# Antibody Fv designs against a Paenibacillaceae FMN-dependent NADH-azoreductase

The starting design was an antibody Fv that sat on the azoreductase through its heavy chain (HC), with the light chain (LC) away from the interface. All structures and binding effects here are model predictions, and experiments might show something different.

Target: MKVMVLSGSSRPNSNTRGLAKEVCAHLEQQKVDVLFFDVGINELPIYKGGEDMEHPEVKRLQRYAEEADAFFVCTPEYHSGMSGALKNALDFLHGDHFRGKPVMIAAVGGGGKGGINALNNLRTVLRGVYALVLSDQYVTDMSCYNDRCELVHDDSRTRLKEMVCELLRVTKALKQS

Starting design: VH: QVQLVQSGAEVKKPGSSVKVSCKASGGTILQFGVSWVRQAPGQGLEWMGWILPVFEKTNYAQKFQGRVIITADESSNTAYMELNSLKSEDTAVYYCAKIYSEYLMLRGFFSNSYMDIWGQGTMVTVSS VL: DIVLTQTPLSLPVSLGDQASISCRSSQSLLRDNGNNLLHWYLQKPGQSPKLLIYKASNRYSGVPDRFSGSGSGTDFTLKISRVEAEDLGVYFCSQTYDPKSITFGAGTKLELK

Predicted starting complex, target first:
Amino acid sequence: MKVMVLSGSSRPNSNTRGLAKEVCAHLEQQKVDVLFFDVGINELPIYKGGEDMEHPEVKRLQRYAEEADAFFVCTPEYHSGMSGALKNALDFLHGDHFRGKPVMIAAVGGGGKGGINALNNLRTVLRGVYALVLSDQYVTDMSCYNDRCELVHDDSRTRLKEMVCELLRVTKALKQS
Amino acid sequence: QVQLVQSGAEVKKPGSSVKVSCKASGGTILQFGVSWVRQAPGQGLEWMGWILPVFEKTNYAQKFQGRVIITADESSNTAYMELNSLKSEDTAVYYCAKIYSEYLMLRGFFSNSYMDIWGQGTMVTVSS
Amino acid sequence: DIVLTQTPLSLPVSLGDQASISCRSSQSLLRDNGNNLLHWYLQKPGQSPKLLIYKASNRYSGVPDRFSGSGSGTDFTLKISRVEAEDLGVYFCSQTYDPKSITFGAGTKLELK
Repeated sequence: MKVMVLSGSSRPNSNTRGLAKEVCAHLEQQKVDVLFFDVGINELPIYKGGEDMEHPEVKRLQRYAEEADAFFVCTPEYHSGMSGALKNALDFLHGDHFRGKPVMIAAVGGGGKGGINALNNLRTVLRGVYALVLSDQYVTDMSCYNDRCELVHDDSRTRLKEMVCELLRVTKALKQS
Repeated sequence: QVQLVQSGAEVKKPGSSVKVSCKASGGTILQFGVSWVRQAPGQGLEWMGWILPVFEKTNYAQKFQGRVIITADESSNTAYMELNSLKSEDTAVYYCAKIYSEYLMLRGFFSNSYMDIWGQGTMVTVSS
Repeated sequence: DIVLTQTPLSLPVSLGDQASISCRSSQSLLRDNGNNLLHWYLQKPGQSPKLLIYKASNRYSGVPDRFSGSGSGTDFTLKISRVEAEDLGVYFCSQTYDPKSITFGAGTKLELK
């Protein structure tokens, strides 16, 4: 079983990457193969209607999405939406990558009630490519992370572990049908 | 295309330490692994350890466990190998090598991986 | 540790000869995914190793088609169909089957008669 973990922040020191790495750790504990893609590490060109399909990072993105049985997508909230870099990555993907595959989502908000708008925006986009976005989701804020961008908030780590377990349970059920 | 450029030759006394740098260009060190391999004069290749920088995951050859520290720094795009308690037997050329993968995987990374691009090597001479 | 035994250790040739180098592993290098995690390198004098063949039989980018790799499990072969002057040097096999103990063969020196 392969799960693609997509980290949607292009910033070099990123709590979103910290969130995504915590998800990767829980998947590893479940002995799942993790395909890690980070838009700040795996730099993509701007989508231009299907040009640049030979770009190495576009090929990597599409190969990961094709091979994945499920997805876990992490985004910061920028201006009440997902990051532009994450949206650009999703623009290179299409229904054949997502159809019949479950997706779990989580966000890093700026504090208070921040983060939920990014997740609502992400659900709209993922529905557009026929993803099965699961009803569970989670928002962290900056207080959940240390100065190395590691997720240290125990309740958040527990919640993400539960979300990973649910993603895997649904994925296994879908593959058996 | 990724290239690896290593720090210059060093002459060290027994009991001291050496830290060799390996700077990547043409790609971020976070996209791949870095392996360290040494070659004593007239001898074969000896693997020392590797790092997966994005996950901060390391593995060291048993022979070097406790003497070697492999690190990476995102801001300088550089990997480092530090070898402590040097002996004359540590006189060698030290290579860094990129661990190629089409996948940046936390689990199963090595089932599809190999060393493809090597640095130029760093001669470390340990003599009294 | 996985021991890789190369034969011969020295291989004198004339230019244009076919050359064949063997690498035998103390245990199987074949993964459940069908990959043989055995790789071939050339080290020319004063240079770092260069990858020739990965995963037993795949030619690395820019490697001439006179190089071929074969074998599976424990027995592997590197062949050069027509040796050129630029092919002289030391050939190493290496395994990444055990990521906790990566090992190399002792090397085969390809040299002119």

Numbering is sequential along each chain, and residues without an HC or LC label belong to the target.

In CDR-H1, HC Thr28, HC Leu30 and HC Gln31 gathered around the target's loop residue Ile41. In CDR-H2, HC Val54 and HC Phe55 rested on Phe36, while HC Lys57 formed a salt bridge with Glu28. CDR-H3 lay along the target strand from Asp33 to Phe36 and reached the helix bearing Arg60, Arg63, Tyr64 and Glu67.

Round 1. Given HC p.Leu30Ile in CDR-H1, the variant was expected to fall far short of the starting design in binding the target. Either side chain touched Ile41, but HC Lys57 lost its salt bridge with Glu28 and HC Leu106 left Cys24. Isoleucine branches closer to the backbone and may have shifted the loops, although the local contacts did not explain so large a drop. The starting design remained the working design.

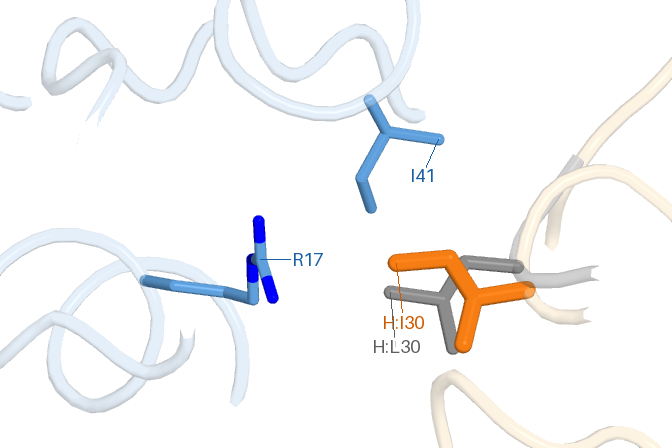
HC p.Leu30Ile near target Arg17 and Ile41, with the old side chain gray, the new one orange and target residues blue. Here and below, any dashes link polar atoms that lie close in one sampled model; a bond that most other predictions lack is treated as absent in the text.

Round 2. Benchmarked against the working design, the CDR-H3 variant HC p.Leu104Met ranked higher for predicted binding. Methionine kept leucine's backbone hydrogen bonds to Phe36 and Tyr64, and HC Val54 gained contact with Ile41. The unbranched side chain may have let the loop settle more easily, but its own contacts showed no reason for the gain. The swap was carried forward.

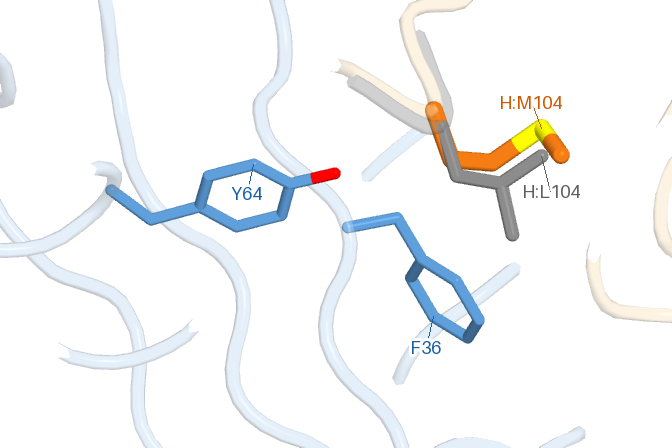
HC p.Leu104Met with target Phe36 and Tyr64.

Round 3. Carrying HC p.Gly33Ala in CDR-H1 and HC p.Met104Tyr and HC p.Arg107Leu in CDR-H3, the modelled complex appeared far more stable than that of the working design. HC Tyr104 gave up the backbone pairing with Phe36, kept the bond to Tyr64 and leaned on Arg60, whose long side chain can suit an aromatic ring. HC Arg107 had touched Lys31 and formed a salt bridge with Asp33; leucine instead lay across Lys31, Val32 and Asp33 and bonded to Asp33 through its backbone. HC Leu106 also paired its backbone with Val34, suggesting a closer fit along the strand. Neither residue at HC position 33 made steady target contact. No swap could be credited alone, and all were kept.

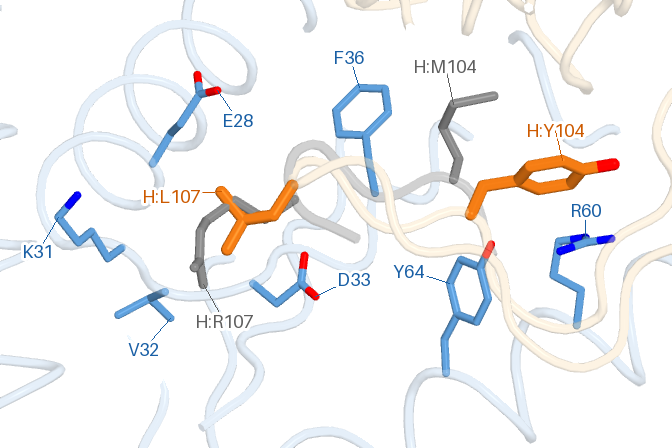
HC p.Arg107Leu and HC p.Met104Tyr with target Lys31, Val32, Asp33, Arg60 and Tyr64.

Round 4. With HC p.Phe109Tyr in CDR-H3 and LC p.Asn35Ser in CDR-L1, the variant was expected to surpass the working design in binding. Neither position touched the target steadily before or after, so any effect was presumably indirect. HC Gly108 gained a backbone hydrogen bond to Asp33, HC Phe55 moved from Cys24 to Val34, and HC Val54 lost its backbone bond to Lys21. Both swaps joined the working design.

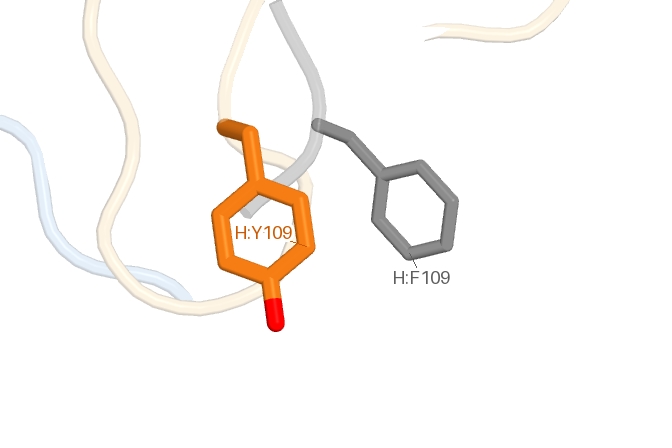
HC p.Phe109Tyr, with no target residue close enough to be drawn.

Round 5. The variant with HC p.Val54Ile in CDR-H2 and HC p.Tyr103Asp in CDR-H3 ranked far below the working design for predicted binding. HC Ile54 stayed on Phe36 and added contacts with Ile41 and Lys21. HC Tyr103 had nestled among Leu35, Arg63, Tyr64 and Glu67. Aspartate still touched Leu35 and Tyr64 and formed a salt bridge with Arg63, but brought negative charge close to Glu67. That repulsion and the smaller surface may have outweighed the new contacts. Neither swap was kept.

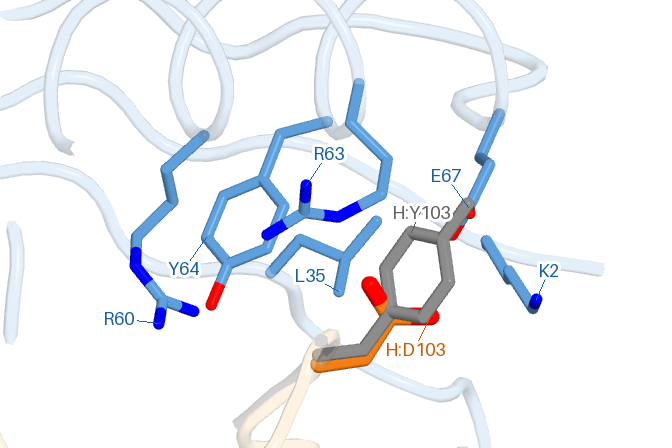
HC p.Tyr103Asp among target Leu35, Arg63, Tyr64 and Glu67.

Round 6. With HC p.Phe55Gly in CDR-H2 and HC p.Tyr103Ala and HC p.Leu106Val in CDR-H3, the complex was predicted to be far less stable than that of the working design. The variant could not be placed reliably, so its contacts were unknown. HC Phe55 had covered Val34 and Phe36, HC Tyr103 had spanned strand and helix, and HC Leu106 had touched Cys24, Glu28 and Val34. Shrinking them together probably removed too much nonpolar surface, and the swaps were dropped.

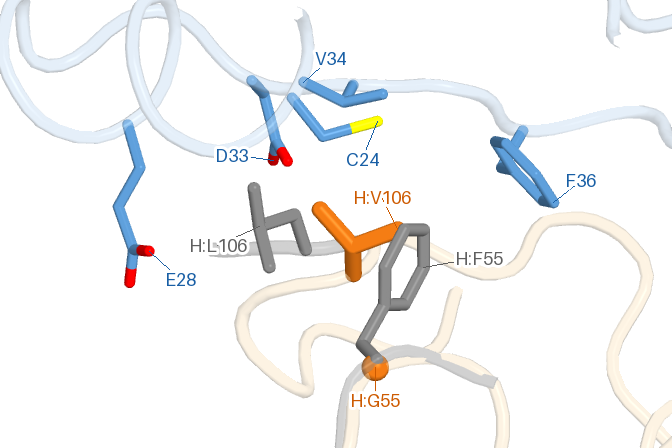
HC p.Leu106Val and HC p.Phe55Gly, laid onto the earlier design's pose, with target Cys24, Glu28, Val34 and Phe36.

Round 7. Given HC p.Leu106Tyr and HC p.Leu107Ile in CDR-H3, the variant was expected to bind much more weakly than the working design. HC Tyr106 kept leucine's side-chain contacts and added Ala25, but HC Ile107 left the stretch from Lys31 to Asp33 for Glu28. Backbone bonds to Asp33 disappeared at both positions and at HC Gly108. The bulkier ring, the branching or both may have pulled the loop off this part of the strand. Both leucines stayed.

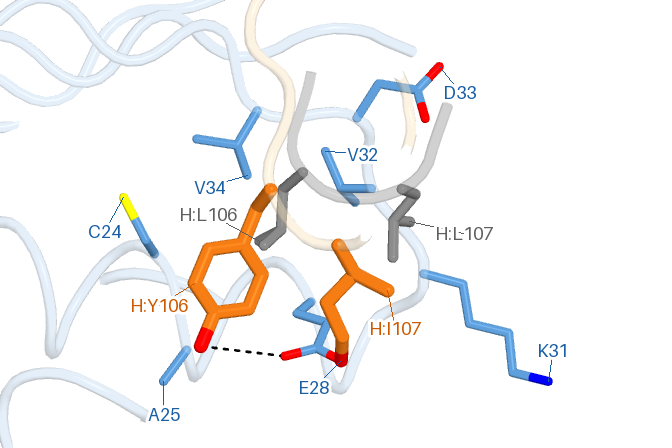
HC p.Leu106Tyr and HC p.Leu107Ile with target Cys24, Ala25, Glu28 and Lys31 to Val34.

Round 8. Set against the working design, the CDR-H3 variant with HC p.Tyr103Lys and HC p.Met105Asn ranked far lower for predicted binding. Lysine kept tyrosine's neighbours and formed a salt bridge with Glu67, though it came near the like-charged Lys2. HC Met105 had lain against Lys2 and Asp33, whereas asparagine touched only Asp33, adding a hydrogen bond. HC Leu106 lost its own bond to Asp33, and HC Leu107 left Lys31. The new polar contacts apparently did not make up for the looser loop, and neither swap was adopted.

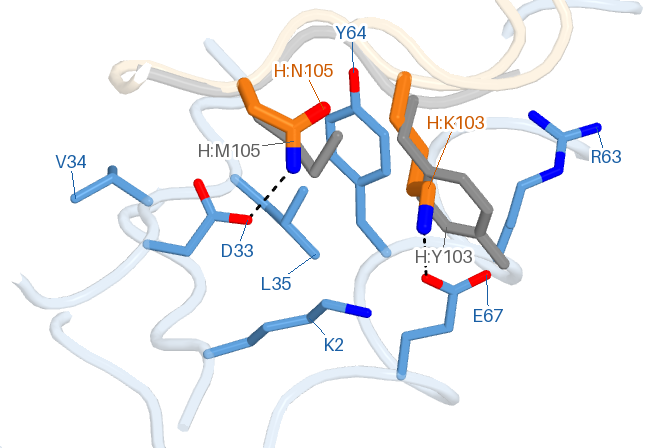
HC p.Tyr103Lys and HC p.Met105Asn with target Lys2, Asp33, Leu35, Arg63, Tyr64 and Glu67.

Round 9. Carrying HC p.Phe55Ile in CDR-H2 and HC p.Glu102Ala in CDR-H3, the modelled complex appeared much less stable than that of the working design. No dependable pose emerged. HC Glu102 had bonded to Arg60 and Arg63 through its backbone, which alanine could in principle also do. Losing the acid near those arginines, or the ring over Val34 and Phe36, might have been responsible. Both swaps were discarded.

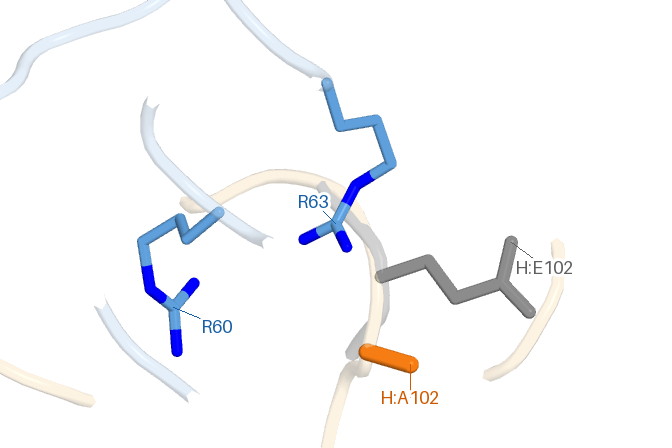
HC p.Glu102Ala with target Arg60 and Arg63.

Round 10. With HC p.Glu56Asp in CDR-H2 and HC p.Leu107Val in CDR-H3, the variant was expected to fall well short of the working design in binding. HC Glu56 had formed a salt bridge with Lys21, but the shorter aspartate made no steady contact. Valine touched Glu28 and Lys31 while losing Val32 and Asp33, and HC Leu106 lost its backbone bonds to Asp33 and Val34. Reach may have mattered at either position. The working design was unchanged.

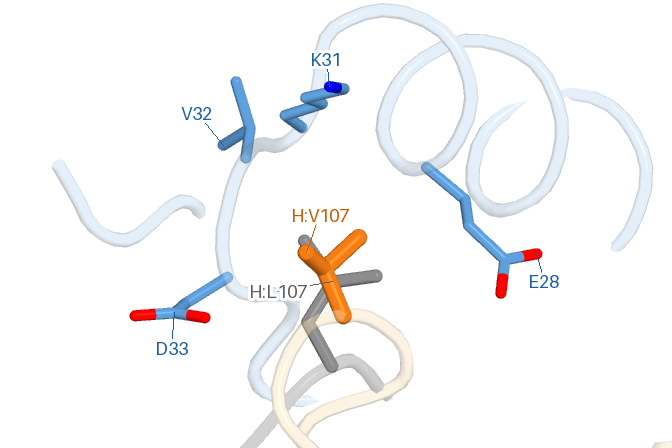
HC p.Leu107Val with target Glu28, Lys31, Val32 and Asp33.

Round 11. The CDR-H3 variant with HC p.Tyr104Ile and HC p.Leu107Arg ranked far beneath the working design for predicted binding. Isoleucine kept the backbone bond to Tyr64 but lost tyrosine's contact with Arg60. The restored arginine only grazed Asp33, recovering neither its original salt bridge nor leucine's contacts, and HC Met105 left Lys2 and Asp33. This fitted a joint benefit from the tyrosine and leucine of round 3, without separating them. Both were retained.

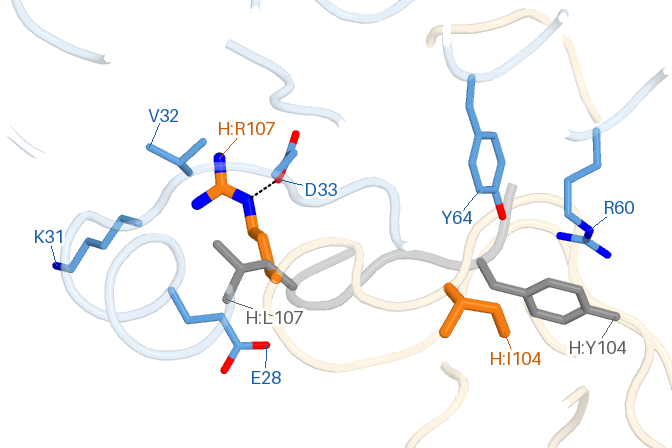
HC p.Leu107Arg and HC p.Tyr104Ile with target Lys31, Val32, Asp33, Arg60 and Tyr64.

Round 12. With HC p.Glu102Asn, HC p.Tyr103Leu and HC p.Tyr104Val in CDR-H3, the complex was predicted to be far less stable than that of the working design. HC Asn102 held Arg63 but lost the bond to Arg60, HC Leu103 no longer reached Arg63, and HC Val104 also lost Arg60. Further along, HC Leu106 and HC Leu107 lost their bonds to Asp33. Poorer coverage of the helix may have unsettled the whole loop, and none of the swaps was kept.

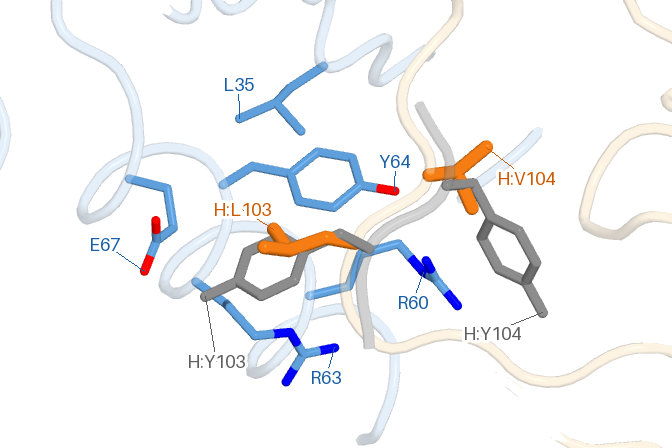
HC p.Tyr103Leu and HC p.Tyr104Val with target Leu35, Arg60, Arg63, Tyr64 and Glu67.

Round 13. Given HC p.Tyr104Asp and HC p.Leu106Phe in CDR-H3, the variant was expected to trail the working design by a wide margin in binding. Aspartate kept the backbone bond to Tyr64 but lost Arg60 despite their opposite charges. Phenylalanine still touched Cys24 and Glu28 but lost Val34 and the backbone bonds to the strand. As in round 7, a ring here may have been too bulky. Both swaps were dropped.

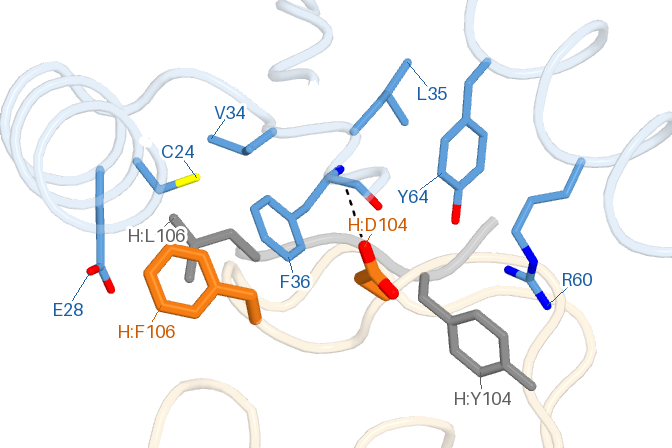
HC p.Leu106Phe and HC p.Tyr104Asp with target Cys24, Glu28, Val34, Arg60 and Tyr64.

Round 14. Benchmarked against the working design, the CDR-H3 variant HC p.Tyr103Arg ranked about equally for predicted binding. Arginine kept tyrosine's contacts with Leu35, Arg63, Tyr64 and Glu67 and added a salt bridge with Glu67, perhaps offset by repulsion from Lys2 and Arg63. HC Met105 lost contact with Lys2. Lysine had made similar contacts in round 8, which cast suspicion on HC p.Met105Asn there without proving it responsible. Tyrosine stayed.

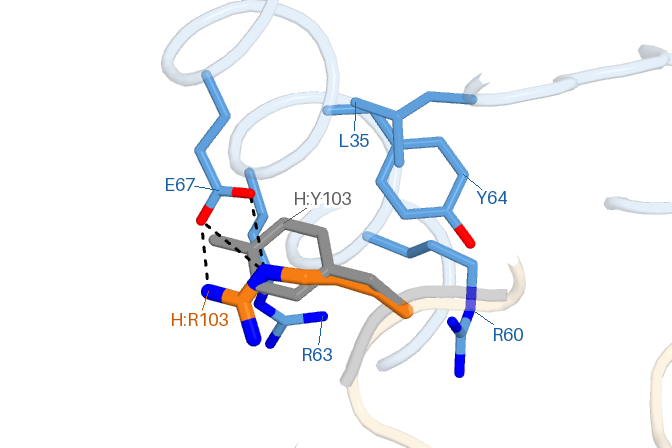
HC p.Tyr103Arg with target Leu35, Arg60, Arg63, Tyr64 and Glu67.

The best design overall came from round 4 and carried HC p.Gly33Ala, HC p.Leu104Tyr, HC p.Arg107Leu, HC p.Phe109Tyr and LC p.Asn35Ser. It was predicted to bind far better than the start, with a confidently modelled interface.

Final design: VH: QVQLVQSGAEVKKPGSSVKVSCKASGGTILQFAVSWVRQAPGQGLEWMGWILPVFEKTNYAQKFQGRVIITADESSNTAYMELNSLKSEDTAVYYCAKIYSEYYMLLGYFSNSYMDIWGQGTMVTVSS VL: DIVLTQTPLSLPVSLGDQASISCRSSQSLLRDNGSNLLHWYLQKPGQSPKLLIYKASNRYSGVPDRFSGSGSGTDFTLKISRVEAEDLGVYFCSQTYDPKSITFGAGTKLELK

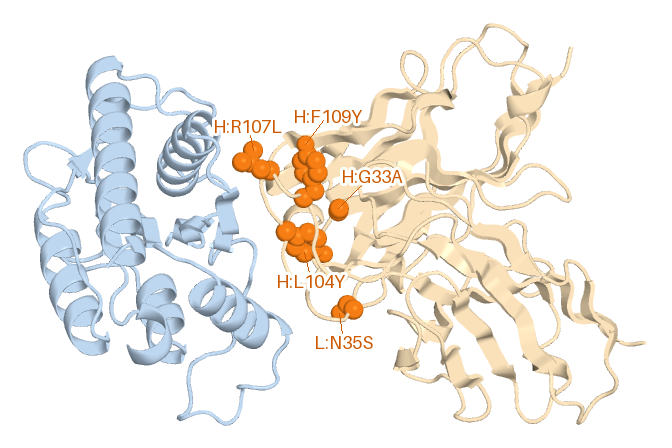
The final complex, with the target pale blue, the binder pale orange and side chains that differ from the start as orange spheres.

For this target, the predictions favored a CDR-H3 bonded through its backbone to Asp33 and Val34, with leucines at HC positions 106 and 107 and HC Met105 beside them. Against the helix, they favored HC Glu102, a large flat-ended side chain (tyrosine or arginine) at HC position 103, and HC Tyr104 on Arg60. Support came from HC Phe55 over Val34 and Phe36, HC Leu30 on Ile41, and salt bridges from HC Glu56, HC Lys57 and HC Glu74 to Lys21, Glu28 and Arg17.

The predictions argued against isoleucine at HC position 30. More tentatively, because these swaps came in combinations, they disfavored replacing HC Phe55 and shortening HC Glu56 or HC Met105. The same went for small or acidic residues at HC positions 103 and 104, rings at HC position 106, and valine, isoleucine or arginine at HC position 107. Overall, they favored a close fit along the strand and helix over added salt bridges.